# Nanobody mutations at the surface of an ArsR-type helix-turn-helix domain

The binder covers two helices, the loop that joins them and part of a nearby strand. This surface belongs to an HTH arsR-type domain-containing protein from a Candidatus Lokiarchaeota archaeon.

Target sequence: MADVPDDYDKFKIIFMNSMILLILNEIFKNETITVSNIGETLDIYPGTILYHLNKLKELNLVRSTKNKAGKKIFLVNIELLKIYNNFFKEPDFSKLLQGI

Starting nanobody: QVQLVESGGGLVQAGGSLRLSCAASESLSSSYEVGWFRQAPGPEREFVATILLSNGRTYYRNSVKGRFTISRDNAKNTVYLQMNNMKPEDTAVYYCAARKSDDDWSDEGFAYWGQGTQVTVSS

Predicted complex (target, then binder):
Amino acid sequence: MADVPDDYDKFKIIFMNSMILLILNEIFKNETITVSNIGETLDIYPGTILYHLNKLKELNLVRSTKNKAGKKIFLVNIELLKIYNNFFKEPDFSKLLQGI
Amino acid sequence: QVQLVESGGGLVQAGGSLRLSCAASESLSSSYEVGWFRQAPGPEREFVATILLSNGRTYYRNSVKGRFTISRDNAKNTVYLQMNNMKPEDTAVYYCAARKSDDDWSDEGFAYWGQGTQVTVSS
């Protein structure tokens, strides 16, 4: 395994993949949304969504848990996202963070 | 133990069509998802299309949307992949796969895989 990416590399991954921003936006709209429902809404195979969410989990930008129905969901590390937003200034997460 | 057998692969000219079949050894419950993946020389196995048996919802890789259609015949325990307007980049070994589409969407991926069928698209 290569070295763990620094903060710039974590931020760069987010910027380079517009699908990740779409996924995060759906989670901000409904914090209990399942991976299946994200896939339904975006017309993206849920396996692809899981792949991206697991990459974000490796970077501590999300964590997984289960909702009341026992279905896997992901929660965003809002504090880390705020740090990135203040430090790098791009992309501007301010609108997403204000909707929380 | 579900066994999957693909058929219908072969050689086709660009612009042509093929239909792949994936026959399951037993009836799959509505909790299953069945899909097609492909592997060309060099690249890793890539997602092509899936169908959820619970409600018939389909998903497609973007590069095949509008050209490929996944469908099922529950009476025959068979899932089909209709491939139209084929391109040389569609050349690959195509695999049928199945997973139980459970409520927590497991990280483990597809549990059952066929042996693969070669599809070759000539220009």
């Amino acid at each position: 395994m290569a070295d763990v990416p620094d903060d710039y590399d974590k931020f760069k991954i987010i910027f380079m993949n517009s699908m990740i921003l779409l996924i995060l936006n759906e989670i901000f709209k409904n914090e209990t949304i399942t991976v299946s429902n994200i896939g339904e809404t975006l017309d993206i195979y849920p396996g692809t969504i899981l792949y991206h969410l697991n990459k974000l989990k490796e970077l501590n930008l999300v964590r997984s848990t289960k909702n009341k129905a026992g279905k896997k969901i992901f929660l965003v590390n809002i504090e880390l996202l705020k740090i990135y937003n203040n430090f790098f200034k791009e992309p501007d997460f301010s609108k997403l963070l204000q909707g929380i | 133990q579900v066994q999957l057998v693909e058929s219908g692969g072969g050689l086709v000219q660009a612009g042509g069509s093929l239909r792949l079949s994936c026959a399951a050894s037993e009836s799959l419950s509505s909790s299953y998802e069945v899909g097609w993946f492909r592997q060309a020389p060099g690249p890793e196995r890539e997602f092509v299309a899936t169908i959820l048996l619970s409600n018939g919802r389909t998903y497609y890789r973007n590069s095949v949307k509008g050209r490929f259609t996944i469908s099922r015949d529950n009476a025959k325990n068979t899932v089909y992949l209709q491939m139209n307007n084929m391109k040389p980049e569609d050349t690959a070994v195509y695999y049928c796969a199945a997973r139980k589409s459970d409520d927590d969407w497991s990280d483990e991926g597809f549990a059952y895989w066929g042996q693969g069928t070669q599809v070759t698209v000539s220009s």

All structures are computed, and every statement about binding rests on a prediction for the interface, not on a measurement. Residues are numbered sequentially along each chain, without an antibody numbering scheme.

Initially, binder E33, F47, T50, Y59, W105 and F110 surround target Y45, while binder R57 and K65 pair with acidic target residues. Each variant is built from and compared with the incumbent, the best design so far.

## CDR3 and position 50 of CDR2

One would expect D103S/D107N to bind more weakly than the starting design. In CDR3, D103 packs against target K71, and serine replaces that contact with a hydrogen bond. Position 107 has no stable contact either way. Removing negative charge near target lysines may be the cost, but neither mutation is isolated.

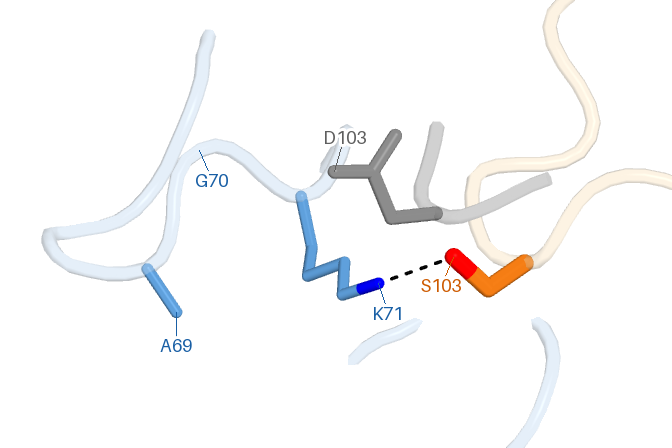
D103S near target A69, G70 and K71, with the old side chain gray, the new one orange and target residues blue. These views use one predicted model apiece and draw its polar contacts as dashes; the text follows the consensus of the predictions, so the two can differ.

With D103L, the binder is predicted to bind about as strongly as before. Leucine only grazes target S36 and K71, while binder W105 gains contact with target S36 and loses L50. The aspartate appears dispensable here, and the starting design remains the incumbent.

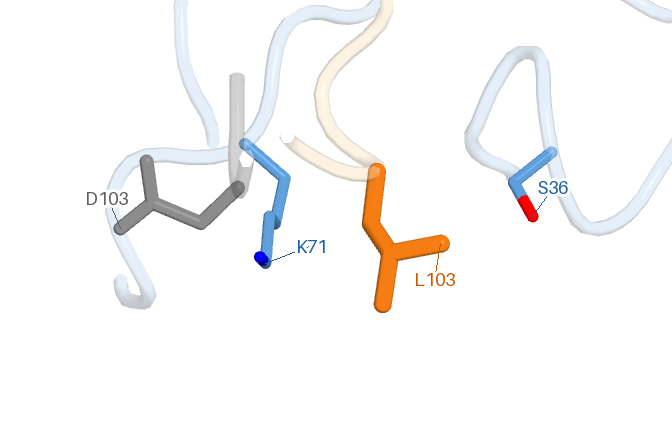
D103L near target S36 and K71, with the old binder laid onto the new pose.

Against the incumbent, T50V/W105F is predicted to be stronger. Valine keeps threonine's packing on target Y45 and, lacking a hydroxyl, may suit the ring better. At 105, tryptophan's contacts with target Y45, P46 and L50 give way to phenylalanine's with S36 and P46. The credit cannot be divided, and both mutations enter the new incumbent.

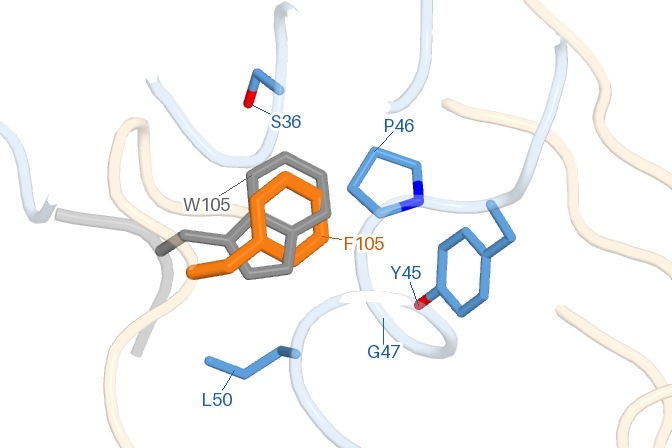
W105F beside target S36, Y45, P46, G47 and L50.

Given S106I, the expected binding is essentially unaltered. This CDR3 serine skims target L50, and isoleucine finds no lasting partner. Changes elsewhere may offset one another: binder R99 gains a hydrogen bond to target Y45, while binder D103 loses a salt bridge to K71. The mutation is not kept.

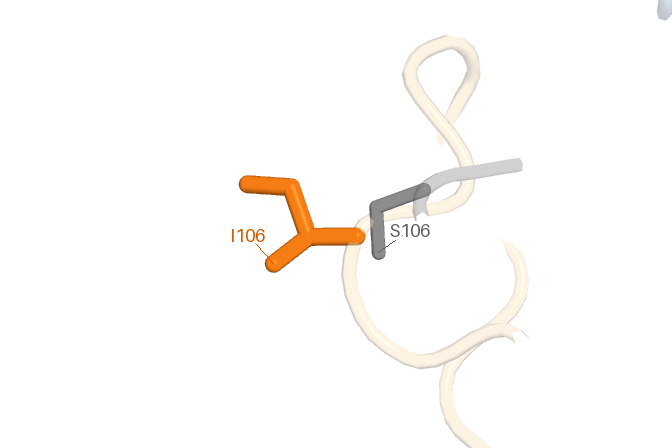
S106I, with no target residue close enough to be drawn.

V50T/F105Y would be expected to bind less tightly than the incumbent. Threonine still packs on target Y45, and tyrosine keeps P46 but loses S36. Binder R57 and Y59 also lose their polar contacts with target E40. Each mutation adds a hydroxyl at a packing position, where shedding water may be costly, though either could be responsible.

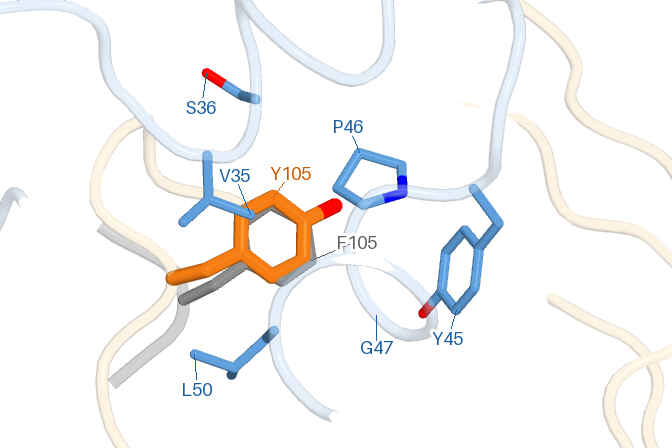
F105Y beside target V35, S36, Y45, P46, G47 and L50.

## The target's connecting loop and the CDR3 rim

If the binder carries Y59K, it is predicted to bind far less strongly. Y59, in CDR2, lies along target D43, I44, Y45 and P46 and hydrogen-bonds to E40. With lysine, no reliable binding mode emerges. Although its charge complements the nearby acids, a flexible chain probably cannot replace the ring's broad packing surface.

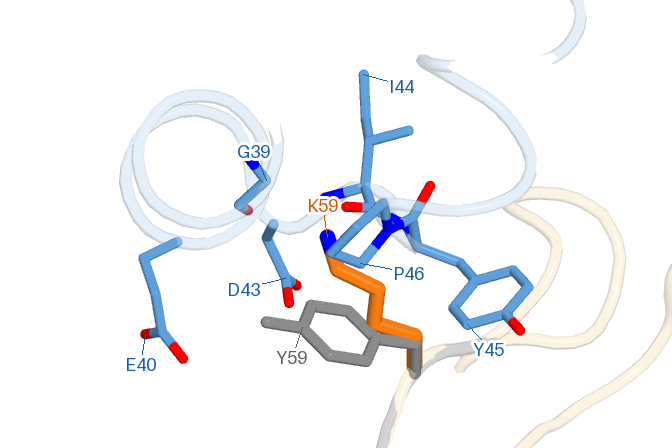
Y59K laid onto the earlier pose, beside target G39, E40 and D43 to P46.

D104S and the incumbent are predicted to be roughly equivalent. The CDR3 aspartate packs against target K72, whereas serine makes no persistent contact, and binder F105 picks up target L50. The K72 contact seems to matter little in this pose, and the incumbent stands.

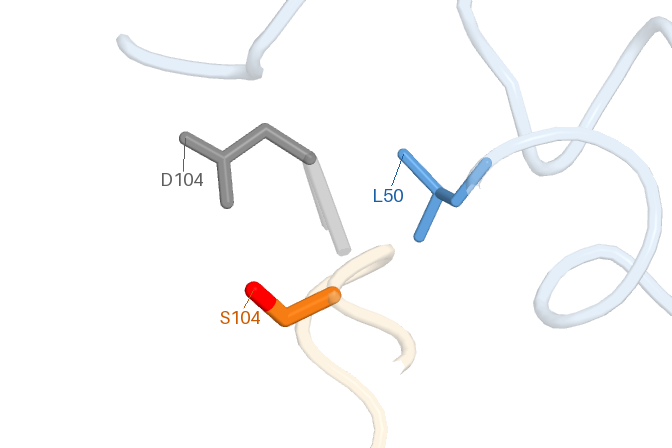
D104S near target L50, with the old binder laid onto the new pose.

Given R57Y, the expected binding is greatly diminished. R57, in CDR2, forms salt bridges with target E40 and D43, and the tyrosine variant cannot be placed with confidence. A neutral ring offers these carboxylates no countercharge, which likely explains the loss.

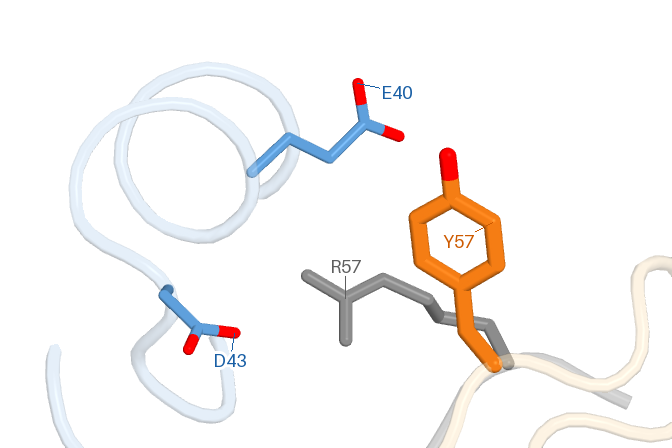
R57Y beside target E40 and D43.

One would expect E33T/Y59N to bind much more weakly than the incumbent. E33, in CDR1, packs on and hydrogen-bonds to target Y45, and Y59 covers the surrounding loop. Both replacements are shorter, and no dependable pose results. Losing the ring at 59 could suffice, as with Y59K, so the effect of E33T is unresolved.

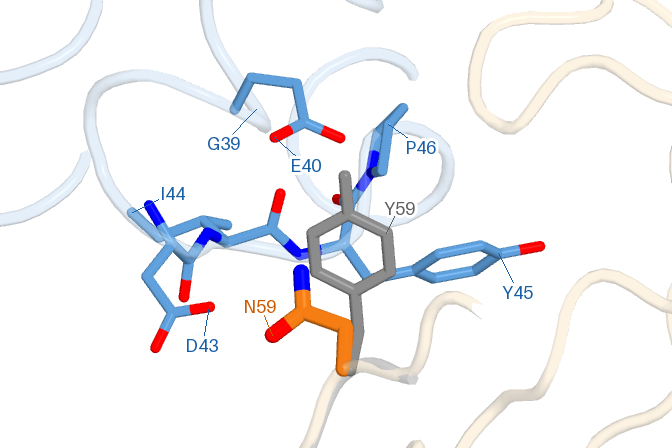
Y59N laid onto the earlier pose, beside target G39, E40 and D43 to P46.

## Side chains around the target's helices and strand

With F105V, the binder is predicted to bind about as strongly as the incumbent. Valine gives up phenylalanine's contacts with target S36 and P46 and rests on L50 instead. Position 105 thus appears not to need a ring, although the mutation offers no gain and is not adopted.

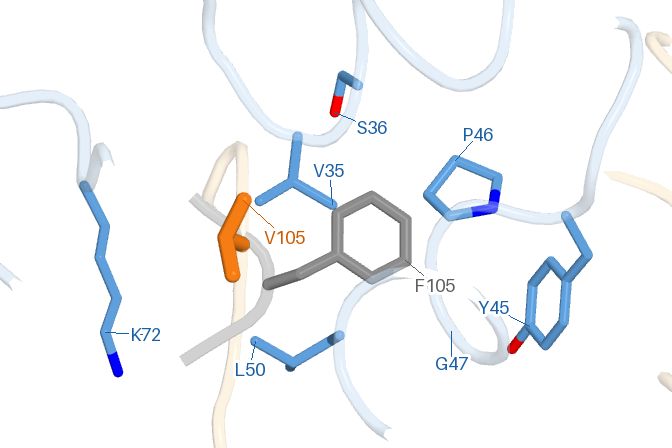
F105V near target V35, S36, Y45, P46, G47, L50 and K72.

Relative to the incumbent, R57L/D104G is predicted to be far weaker. It removes the side chains that bridge to target E40 and D43 and touch K72, and its placement becomes uncertain. Since R57Y alone is similarly damaging and D104S is tolerated, the lost arginine is the likelier cause, though glycine may also loosen CDR3.

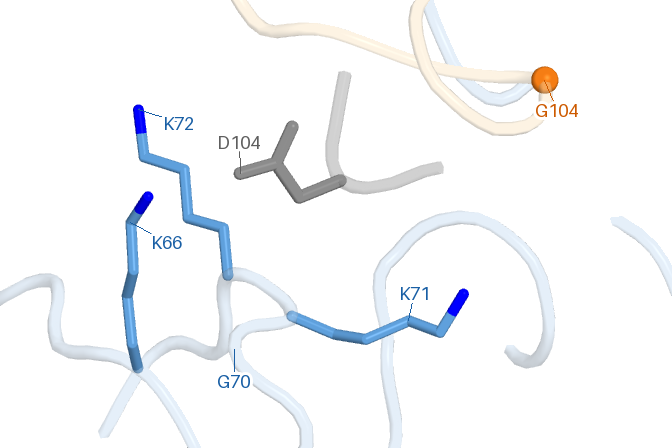
D104G laid onto the earlier pose, near target K66, G70, K71 and K72.

Given E33I/F110L, the expected binding is diminished. Both original residues, in CDR1 and CDR3 respectively, contact target Y45. The variant adopts a different pose, in which I33 packs on target I83 and F87 and L110 has no regular partner. Disturbing the enclosure of Y45 plausibly costs the original pose, but the two effects are not separated.

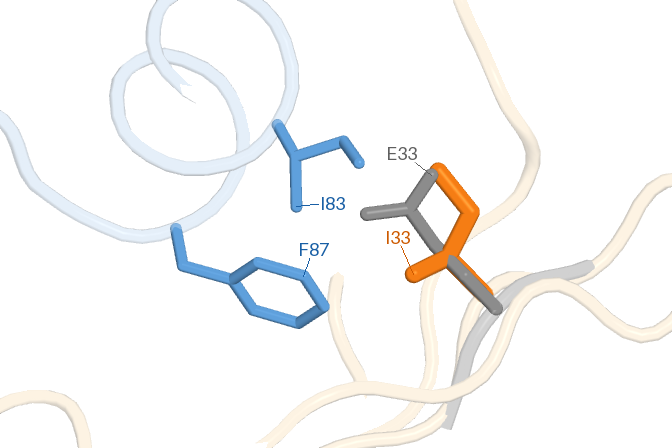
E33I beside target I83 and F87, with the old binder laid onto the new pose.

D104E would be expected to bind about as tightly as the incumbent. The longer acid keeps the packing on target K72 and reaches K66 for a salt bridge, while binder D107 loses its bridge to K72. One ion pair may simply replace another, and the mutation is not retained.

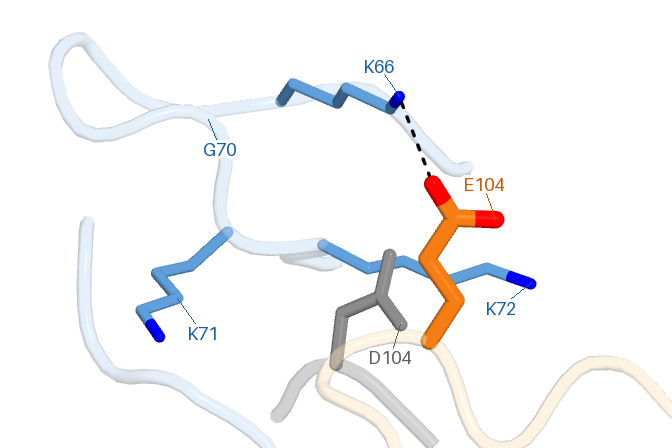
D104E beside target K66, G70, K71 and K72.

If F105L is introduced, predicted binding stays about the same. Leucine packs on target V35 and L50 in place of S36 and P46. As with valine, a different nonpolar side chain seems to find comparable contacts, and the incumbent keeps phenylalanine.

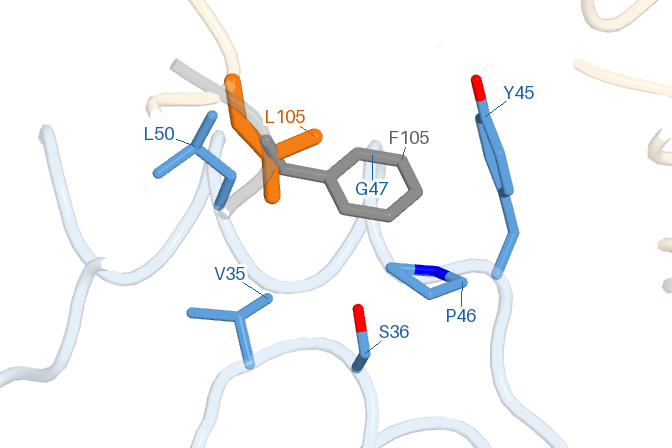
F105L beside target V35, S36, Y45, P46, G47 and L50.

## CDR3 at the target's strand and CDR2 at its loop

D103L, now on the T50V/W105F background, is predicted to be stronger than the incumbent. The aspartate has a salt bridge to target K71 and a backbone hydrogen bond to S36. In the variant the pose shifts: leucine packs on target Y45, P46 and G47, and binder D104 hydrogen-bonds to S36 and the backbone of V35 and S36.

The same mutation is neutral in the starting design, so its benefit depends on context. One inference is that the smaller residue at 105 frees surface that tryptophan covered. This variant becomes the incumbent.

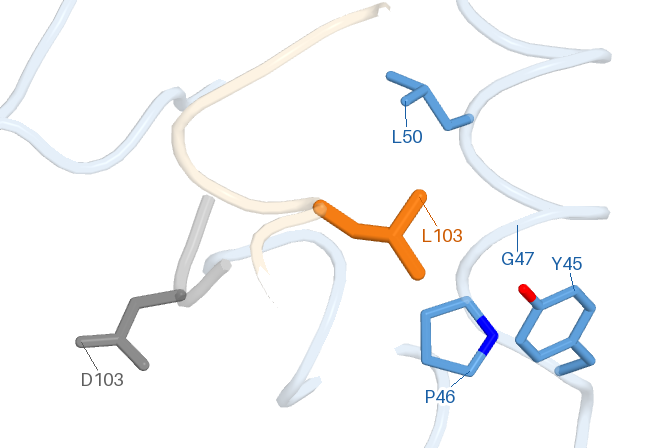
D103L beside target Y45, P46, G47 and L50, with the old binder laid onto the new pose.

Given Y59N/F105L, the expected binding is sharply diminished. In the incumbent, Y59 spans target G39 and D43 to P46, and F105 now lies on G70 and K71. The variant has no credible pose. Every replacement of Y59 gives this result, which implicates asparagine, although F105L has only been tested alone in the earlier pose.

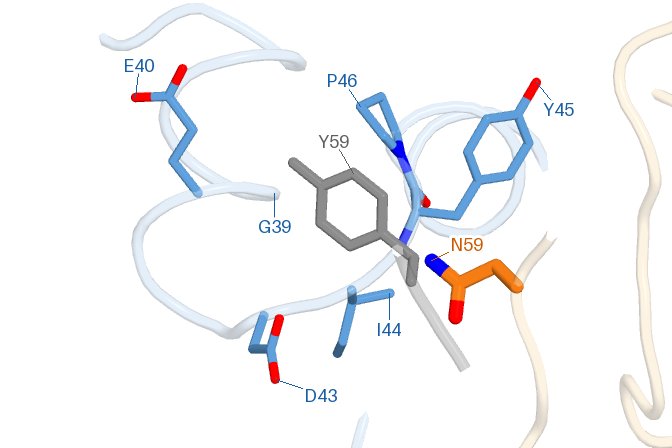
Y59N beside target G39, E40 and D43 to P46.

One would expect L103D/S106T to bind more weakly than the incumbent. Aspartate returns to target S36 and K71, abandoning leucine's packing on Y45, P46 and G47, and binder D104 loses its hydrogen bonds to V35 and S36. Threonine firms up serine's marginal contact with target K72. The reversal at 103 probably dominates, since it undoes the preceding gain.

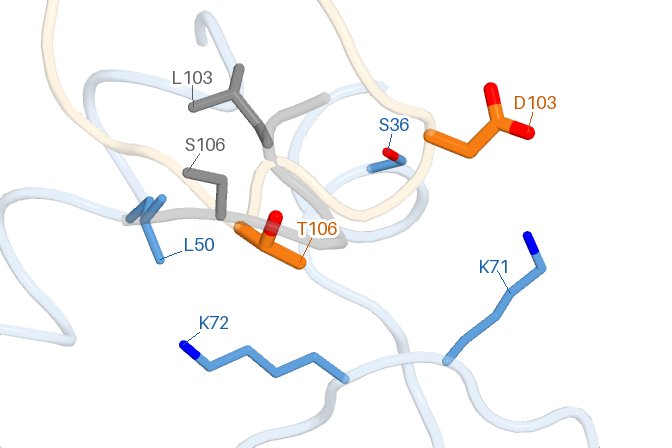
L103D/S106T near target S36, L50, K71 and K72, with the old binder laid onto the new pose.

With D107N, the binder is predicted to bind less strongly. The CDR3 aspartate forms a salt bridge with target K72, whereas the similarly sized but neutral asparagine only brushes L50. The pose shifts, and binder L103 leaves target Y45, P46 and G47. The ion pair may therefore help hold CDR3 in place, and the incumbent is retained.

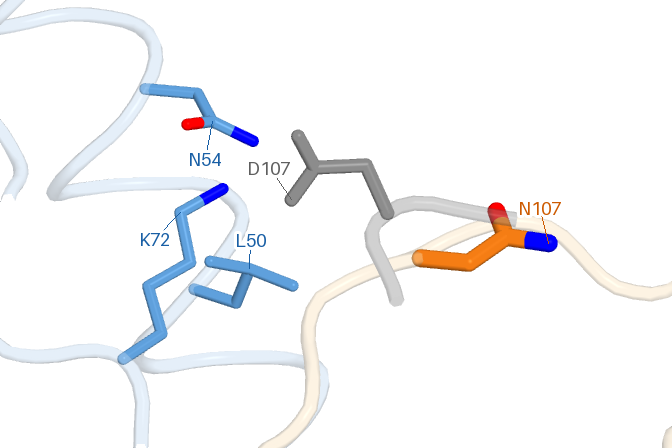
D107N near target L50, N54 and K72.

## What the target favors

The best design overall is T50V/D103L/W105F. It has a confidently modelled interface and is predicted to bind far better than the starting nanobody.

Final sequence: QVQLVESGGGLVQAGGSLRLSCAASESLSSSYEVGWFRQAPGPEREFVAVILLSNGRTYYRNSVKGRFTISRDNAKNTVYLQMNNMKPEDTAVYYCAARKSDLDFSDEGFAYWGQGTQVTVSS

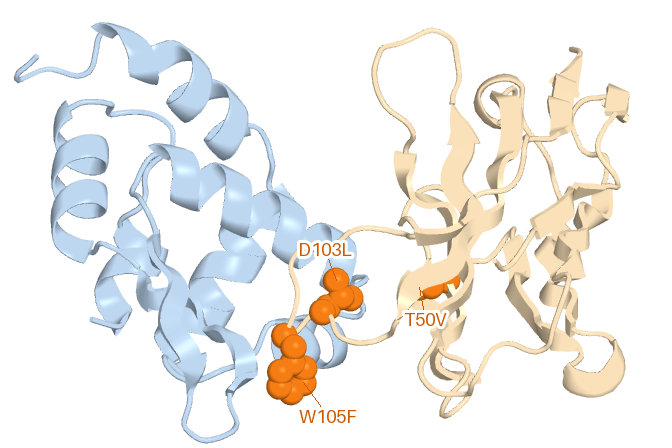
The final complex, with the target pale blue, the binder pale orange and side chains that differ from the start as orange spheres.

The predictions favor enclosing target Y45 with nonpolar side chains, here binder F47, V50, L103 and F110, together with a hydrogen bond from E33. They depend most clearly on CDR2, with tyrosine at 59 lying along the target's loop and arginine at 57 pairing with E40 and D43. Framework K65 also engages target D43 but is untested.

In CDR3, they favor leucine at 103, given V50 and F105, and aspartate at 107 opposite target K72. In the final pose, binder D104 hydrogen-bonds to target V35, S36 and K72, so its earlier tolerance of substitution may not carry over. The same caution applies at 105, where phenylalanine, valine and leucine perform alike before the shift.

The changes to avoid, on these predictions, are replacing the ring at 59, removing the charge at 57 or 107, altering E33 and F110 together, and adding hydroxyls at both 50 and 105.